The starting design was a 118-residue nanobody modelled against the regulator of nucleoside diphosphate kinase from Hyphomicrobiales.

Target sequence: MSVKYETKLPEIFIGDKDFEQLNNIAEAATNAASDVADQLMDELERAVIVPQTKLSDEVVQMGSYVSFITSDGFDRSFQLVLPRDADVSNGKISILTPIGAALIGLSGGQTIPWKTSDGRILDLTVRTVSQVPPPWC

Starting nanobody: QVQLVESGGGLVQPGGSLRLSCAASGFTFSDYGMIWVRQAPGKGPEWIAYISKGGYKVDDDSTKGRFTISRDNAKNTLYLQMTSLKPEDTALYYCARGKGNTGTYDYRGPGTQVTVSS

Predicted structure:
Amino acid sequence: MSVKYETKLPEIFIGDKDFEQLNNIAEAATNAASDVADQLMDELERAVIVPQTKLSDEVVQMGSYVSFITSDGFDRSFQLVLPRDADVSNGKISILTPIGAALIGLSGGQTIPWKTSDGRILDLTVRTVSQVPPPWC
Amino acid sequence: QVQLVESGGGLVQPGGSLRLSCAASGFTFSDYGMIWVRQAPGKGPEWIAYISKGGYKVDDDSTKGRFTISRDNAKNTLYLQMTSLKPEDTALYYCARGKGNTGTYDYRGPGTQVTVSS
């Protein structure tokens, strides 16, 4: 038995203030980050832009605390931050990374195909989204 | 071909309720976000509400939760449920096909008149 998946990406929502900021960041990206910046631009181009104050707190936005799992069993949590605020050892992952660019605008329970830095294609599933630090940190 | 045809308008007393419909044709309705906009005489267009293709809703604060946008993709129909109507809600109401954000559109219908008067 075979399962045929739709290649359509899930609908994503980005606040208008985040959209402005992220568009500027992607346009300013250097050669080392150009592939990720292109990935981010693709997400920004397909997103529904929502007034920032009306964006649901169930949606991944800049500063969100996100829990996710990949189809190969990798299970992690982090805070999505600007590149200059990145600190992997403290769980702060830049928007200008493949995982950060893939998550922006998703909600809990959504799955997106995602290409790892070593070229593998995985399914990435958002489990939880929070706009405040989780209590168990 | 893109056609949007509104209906359900009319004369209603203050405090009353009204449900507007918008029949869509000439495009794949379920692929688009949709918008309700209104325009009172002598005024510019006023955005009322947006619904994404997947059902995510955004409304304008000026209606204070009195209006509810909804859609039925099987019937290619957009709805606006209006309650607690006030004379200031008197306007031509039209639906529009969204274009990438909650406030922009590329096509709109001719509109349906809503008049709130005692």

All structures and outcomes here were predicted by computation, and binding was never measured. Residues are numbered sequentially along each chain, without an antibody numbering scheme.

The nanobody sat on the target mainly through two loops. In CDR2, Tyr50 lay against target Val48, residues 52 to 54 gathered around target Glu11, and Ser52 and Tyr56 rested on target Phe13. Binder Val58, Asp59 and framework Asp61 met target Lys54, the last through a salt bridge. CDR3 residues 100 to 102 ran along a target strand, pairing backbone to backbone with its Ile49. Each mutant was made from and compared with the working design, meaning the best so far.

## G100K

G100K came out behind the starting design in the prediction. Gly100 had made a backbone hydrogen bond with target Ile49, but the lysine mutant could not be placed reliably, so its contacts offered no explanation. Glycine stayed.

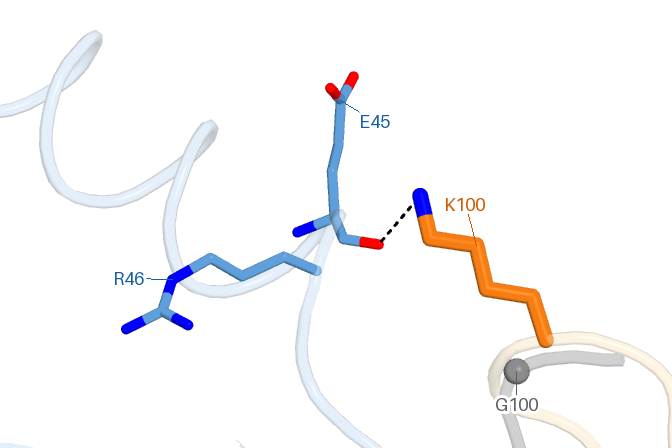
G100K beside target Glu45 and Arg46, with the old side chain in gray, the new one in orange and target residues in blue. These views use one predicted model apiece and draw its polar contacts as dashes; the discussion ignores those that don't recur across predictions.

## Y50M and D59Q

Together, Y50M and D59Q were computed to be unfavorable and were dropped. Tyr50 had covered target Val48, and the backbone of Asp59 had bonded to target Lys54. Losing the aromatic ring may have cost packing, but the mutant had no dependable pose to confirm this.

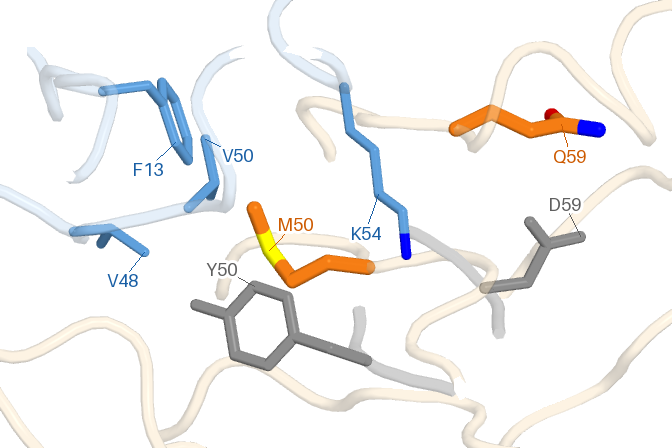
Y50M and D59Q with target Phe13, Val48, Val50 and Lys54.

## G54S and G100A

The mutant carrying G54S and G100A was inferior by the score. Both glycines had made backbone hydrogen bonds, Gly54 to target Glu11 and Gly100 to target Ile49. The new binding mode was uncertain, and neither edit could be blamed alone. Both were discarded.

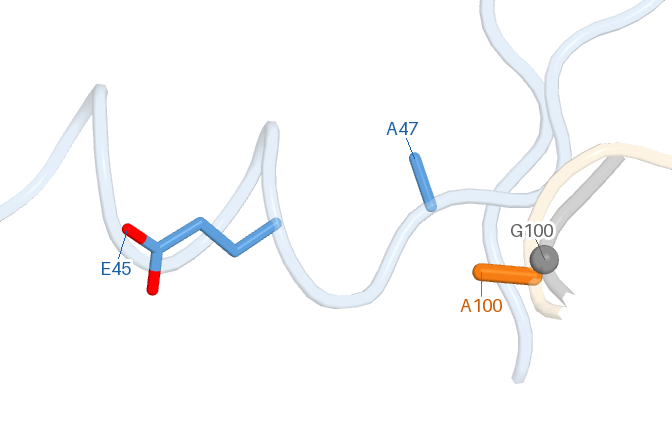
G100A near target Glu45 and Ala47, with the mutant laid onto the working design's pose.

## G54D

G54D fell behind in the prediction, leaving the starting design in place. No convincing pose emerged. Since the backbone of Gly54 had bonded to target Glu11, aspartate may have brought like charges together, or strained a turn that suited glycine.

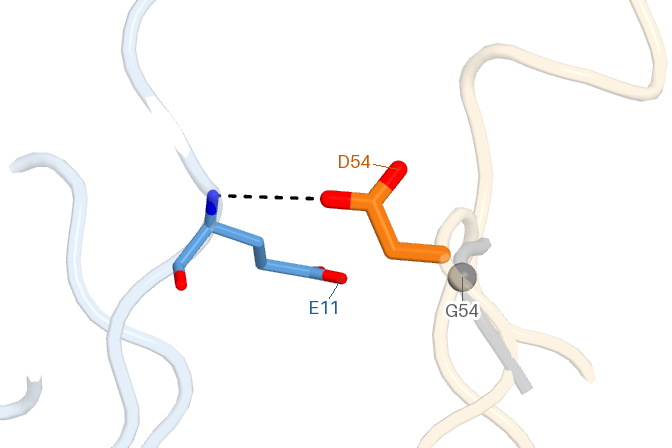
G54D next to target Glu11.

## S52R and Y56A

Combining S52R with Y56A was computed to be unfavorable, and neither was kept. Ser52 had hydrogen-bonded to target Glu11, Tyr56 had bonded to the backbone of target Ser56, and both had touched target Phe13. Crowding by arginine and loss of the ring were plausible causes, though the mutant's placement was unresolved.

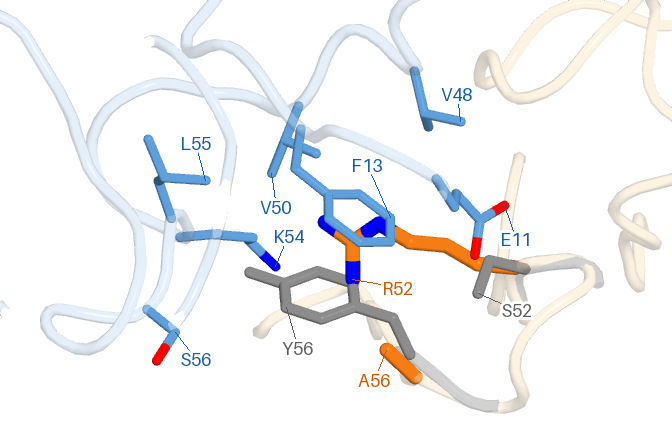
S52R and Y56A laid onto the working design's pose, near target Glu11, Phe13 and Ser56.

## T102V

T102V came out ahead in the prediction and became the working design. Valine retained the backbone bond to target Ile49 and the contact with Val50, and also reached target Pro51. Exchanging threonine's hydroxyl for a methyl group preserves the branched shape, and probably suited this nonpolar patch better.

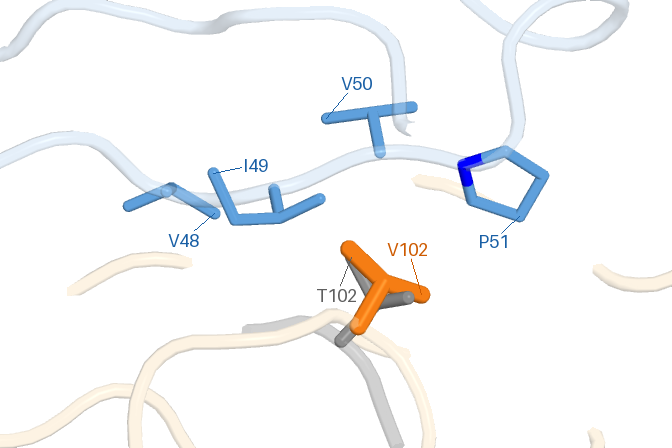
T102V along target Val48, Ile49, Val50 and Pro51.

## G100N and V102I

G100N with V102I was superior by the score, and both edits were carried forward. Asn100 kept the backbone pairing with target Ile49 and added a hydrogen bond to the backbone of Glu45, in a target helix. Ile102 touched the same residues as valine had. The new bond suggested that asparagine supplied the gain, although this mutant alone could not separate the edits.

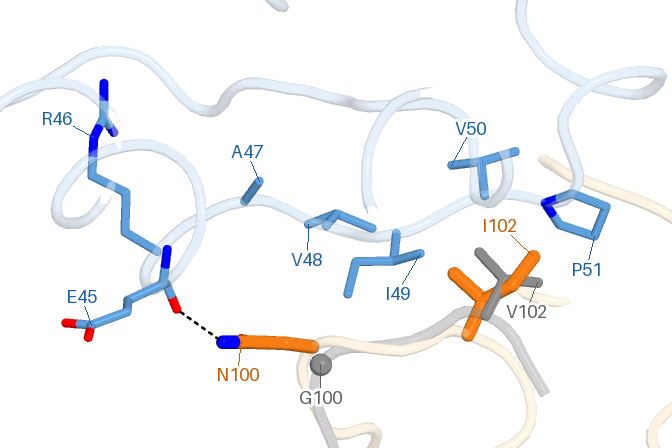
G100N and V102I beside the target stretch from Glu45 to Pro51.

## N101L

N101L came out about level in the prediction, so Asn101 remained. Leucine leaned on target Ile49 as asparagine had, and binder Ile102 picked up a contact with target Val48. The greasier side chain brought no evident advantage.

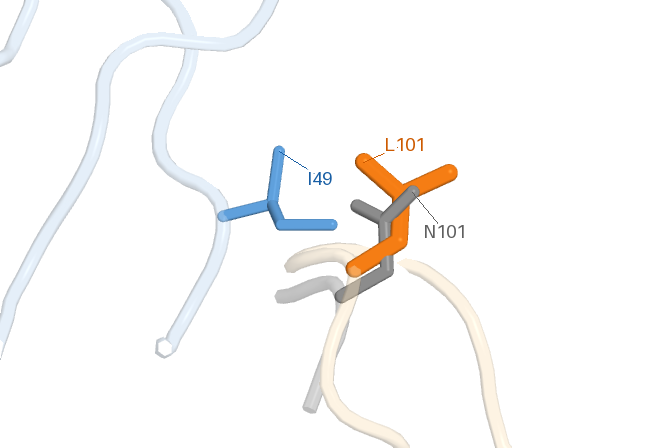
N101L against target Ile49.

## I102V

The reversal I102V was computed to be favorable and was adopted. Valine preserved the backbone bond and the contacts with target Val50 and Pro51, while also settling against target Ile49, perhaps because the shorter side chain fitted more closely. The working design now differed from the T102V mutant only by G100N, showing that asparagine had helped in its own right.

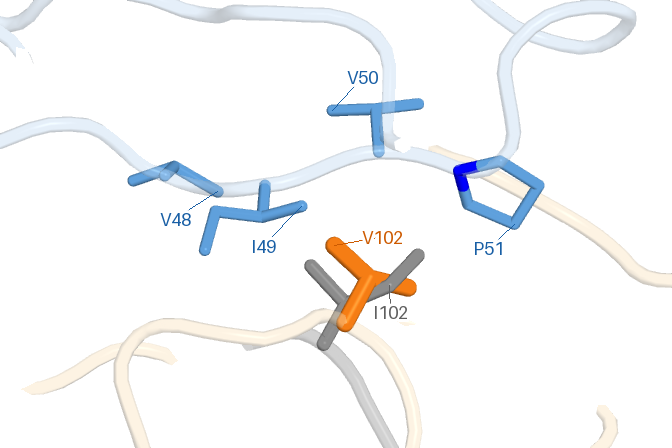
I102V with target Val48, Ile49, Val50 and Pro51.

## N100Q and N101M

N100Q and N101M together moved ahead in the prediction and entered the working design. Where asparagine had bonded to the backbone of target Glu45, glutamine reached the backbones of Leu44, Glu45 and Ala47. It also lay against target Ile49 while keeping the main-chain pairing. Its extra methylene probably put the amide within better reach of these groups. Met101 simply took over the contact with target Ile49.

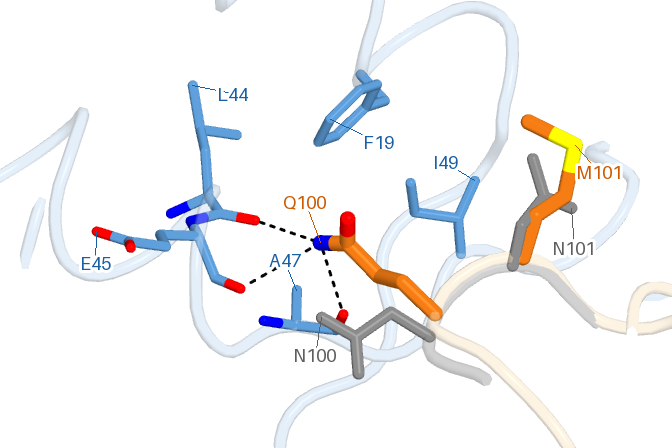
N100Q and N101M among target Phe19, Leu44, Glu45, Ala47 and Ile49.

## Q100G

Q100G was far inferior by the score, and glutamine was retained. Glycine still paired with the backbone of target Ile49, but the packing there and the bonds to target Leu44, Glu45 and Ala47 disappeared. This single edit marked the glutamine side chain as a major contributor to predicted binding.

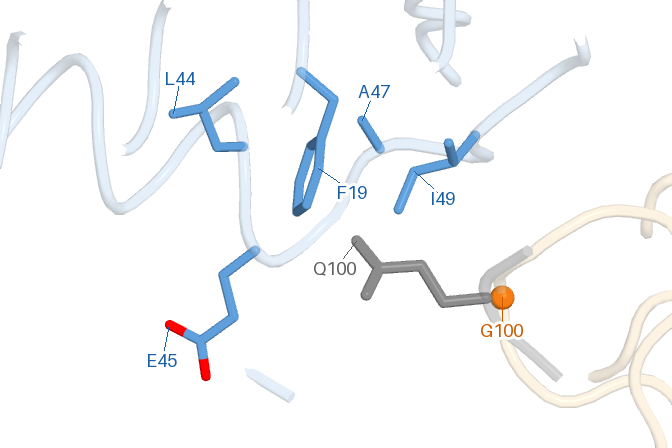
Q100G with target Phe19, Leu44, Glu45, Ala47 and Ile49.

## M101N

M101N was computed to be roughly neutral, and methionine stayed. Either side chain rested on target Ile49. The earlier gain from N100Q and N101M was therefore best attributed to glutamine.

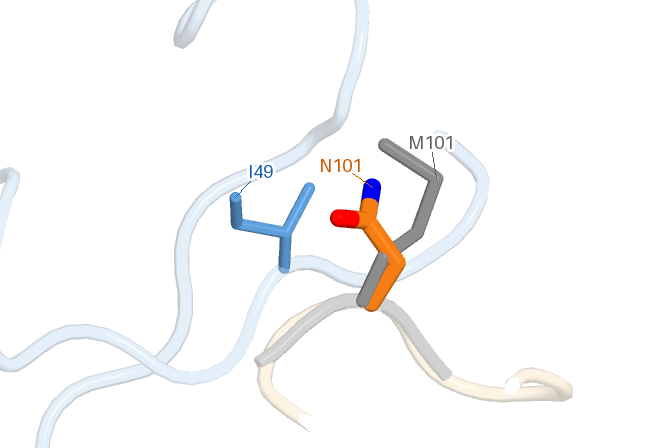
M101N beside target Ile49.

## S52T and V102L

S52T paired with V102L came out far behind in the prediction and was set aside. Thr52 touched target Glu11 but lost serine's hydrogen bond to it and the contact with Phe13. Binder Lys53 also parted from target Glu11, and binder Tyr56 from target Ser56, suggesting that the added methyl group disturbed CDR2. Leu102 held on to target Ile49 and Val50 but lost Pro51, so either edit could have contributed.

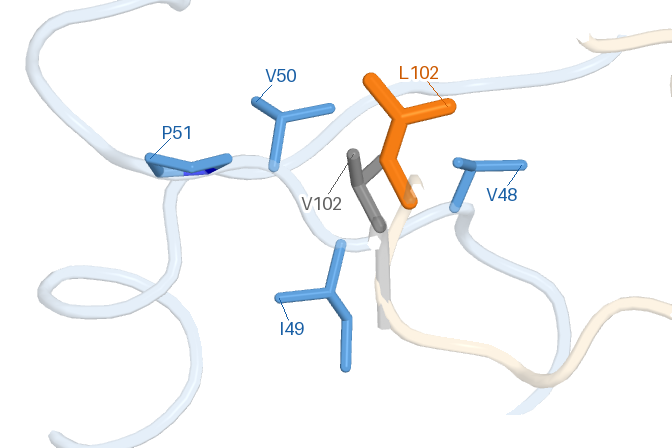
V102L along target Val48 to Pro51.

## D59N

By the score, D59N was about even with the working design, which kept aspartate. The backbone bond to target Lys54 faded to a glancing contact, while binder Trp47 came against that lysine, possibly compensating.

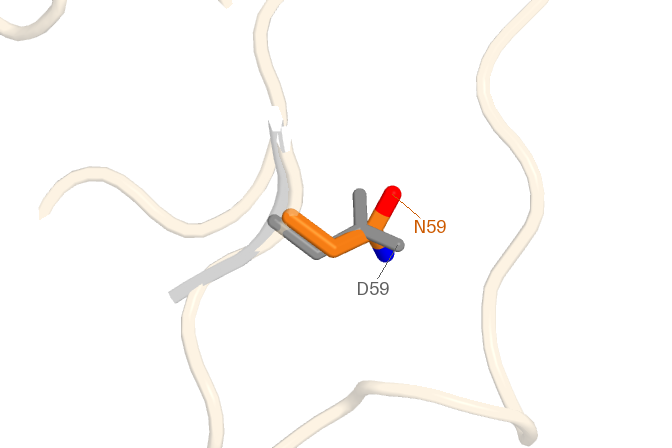
D59N, with no target residue near enough to be drawn.

## Y56N and V58A

Y56N plus V58A was computed to be strongly unfavorable and was not retained. Asn56 still touched target Phe13 and gained a bond to Glu11, but lost tyrosine's hold on target Ser56. Ala58 no longer reached target Lys54. Binder Ser52, Lys53 and Asp59 also lost interactions, which new contacts from Met101 to target Val50 and Pro51 did not offset. Shrinking both side chains probably loosened CDR2 as a whole.

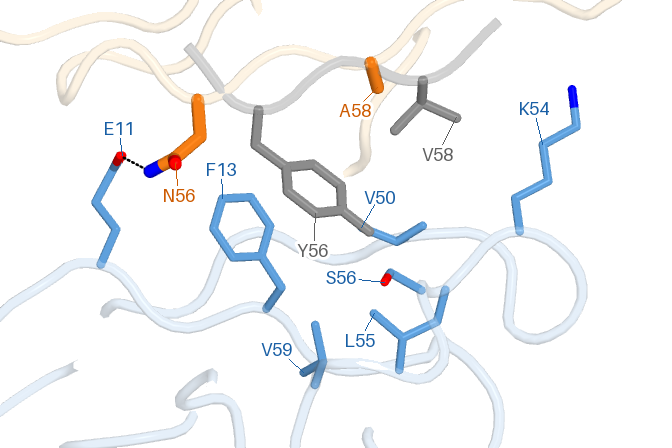
Y56N and V58A near target Glu11, Phe13, Lys54 and Ser56.

## V102M

V102M was inferior by the score, so valine stayed. Methionine made the same backbone bond to target Ile49 and touched Val50 and Pro51, leaving the result unexplained by contacts. A long, flexible side chain may have been harder to hold in place.

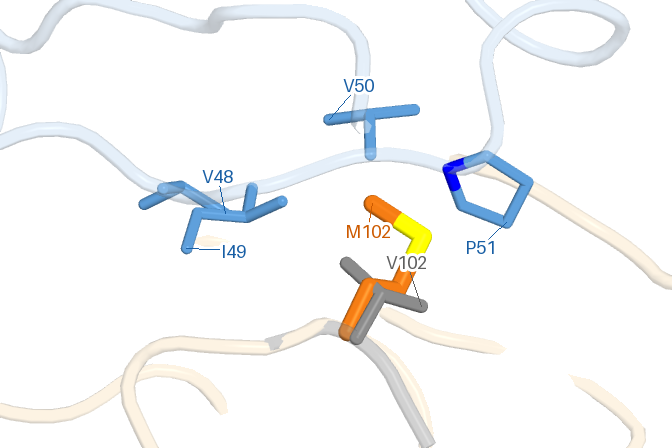
V102M against target Val48, Ile49, Val50 and Pro51.

## D59Q

D59Q finished roughly level in the prediction and was not adopted. Like asparagine, glutamine only grazed target Lys54, while binder Trp47 moved into contact with that lysine. Binder Val58 also reached target Val50. This tolerance pointed to Y50M as the likelier liability in the earlier pair, although CDR3 had changed since then.

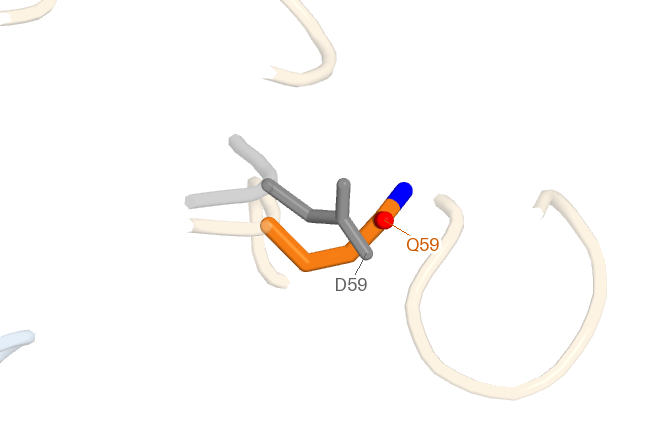
D59Q, with no target residue within drawing distance.

## The best design and what the target favors

The best design was the mutant made by N100Q and N101M. It differed from the start by G100Q, N101M and T102V, came out far ahead of it, and had a confidently predicted interface.

Final nanobody: QVQLVESGGGLVQPGGSLRLSCAASGFTFSDYGMIWVRQAPGKGPEWIAYISKGGYKVDDDSTKGRFTISRDNAKNTLYLQMTSLKPEDTALYYCARGKQMVGTYDYRGPGTQVTVSS

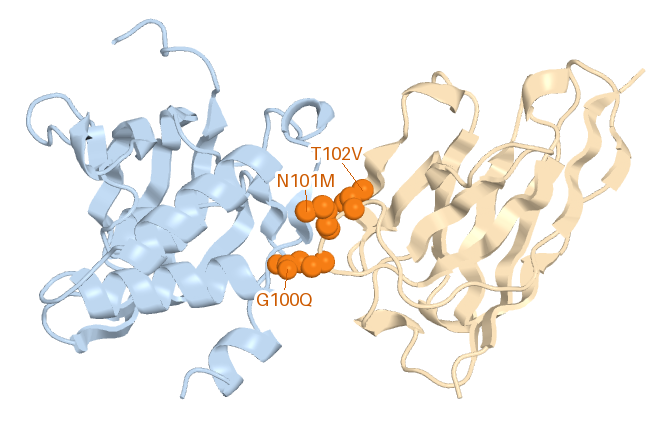
The whole final complex, with the target in pale blue, the binder in pale orange and side chains that differ from the start as orange spheres.

The predictions favored a CDR3 that paired with the backbone of target Ile49 and was anchored on either side. At binder position 100, they preferred a neutral amide, best of all glutamine, which reached the target backbone at Leu44, Glu45 and Ala47. Glycine and lysine fared worse. At 102, they preferred compact, nonpolar valine against target Val50 and Pro51 over polar threonine or larger isoleucine and methionine. Position 101 accepted asparagine, leucine or methionine, and position 59 did not need its charge.

In CDR2, the predictions favored keeping small Ser52 and Gly54 beside target Glu11, aromatic Tyr50 and Tyr56 on target Val48 and Phe13, and Val58 against target Lys54. Most of that evidence came from paired edits, and the salt bridge from binder Asp61 went untested. Within those limits, the changes to avoid were added bulk at binder position 52, a negative charge at 54, and trimming the side chains at 50, 56 and 58.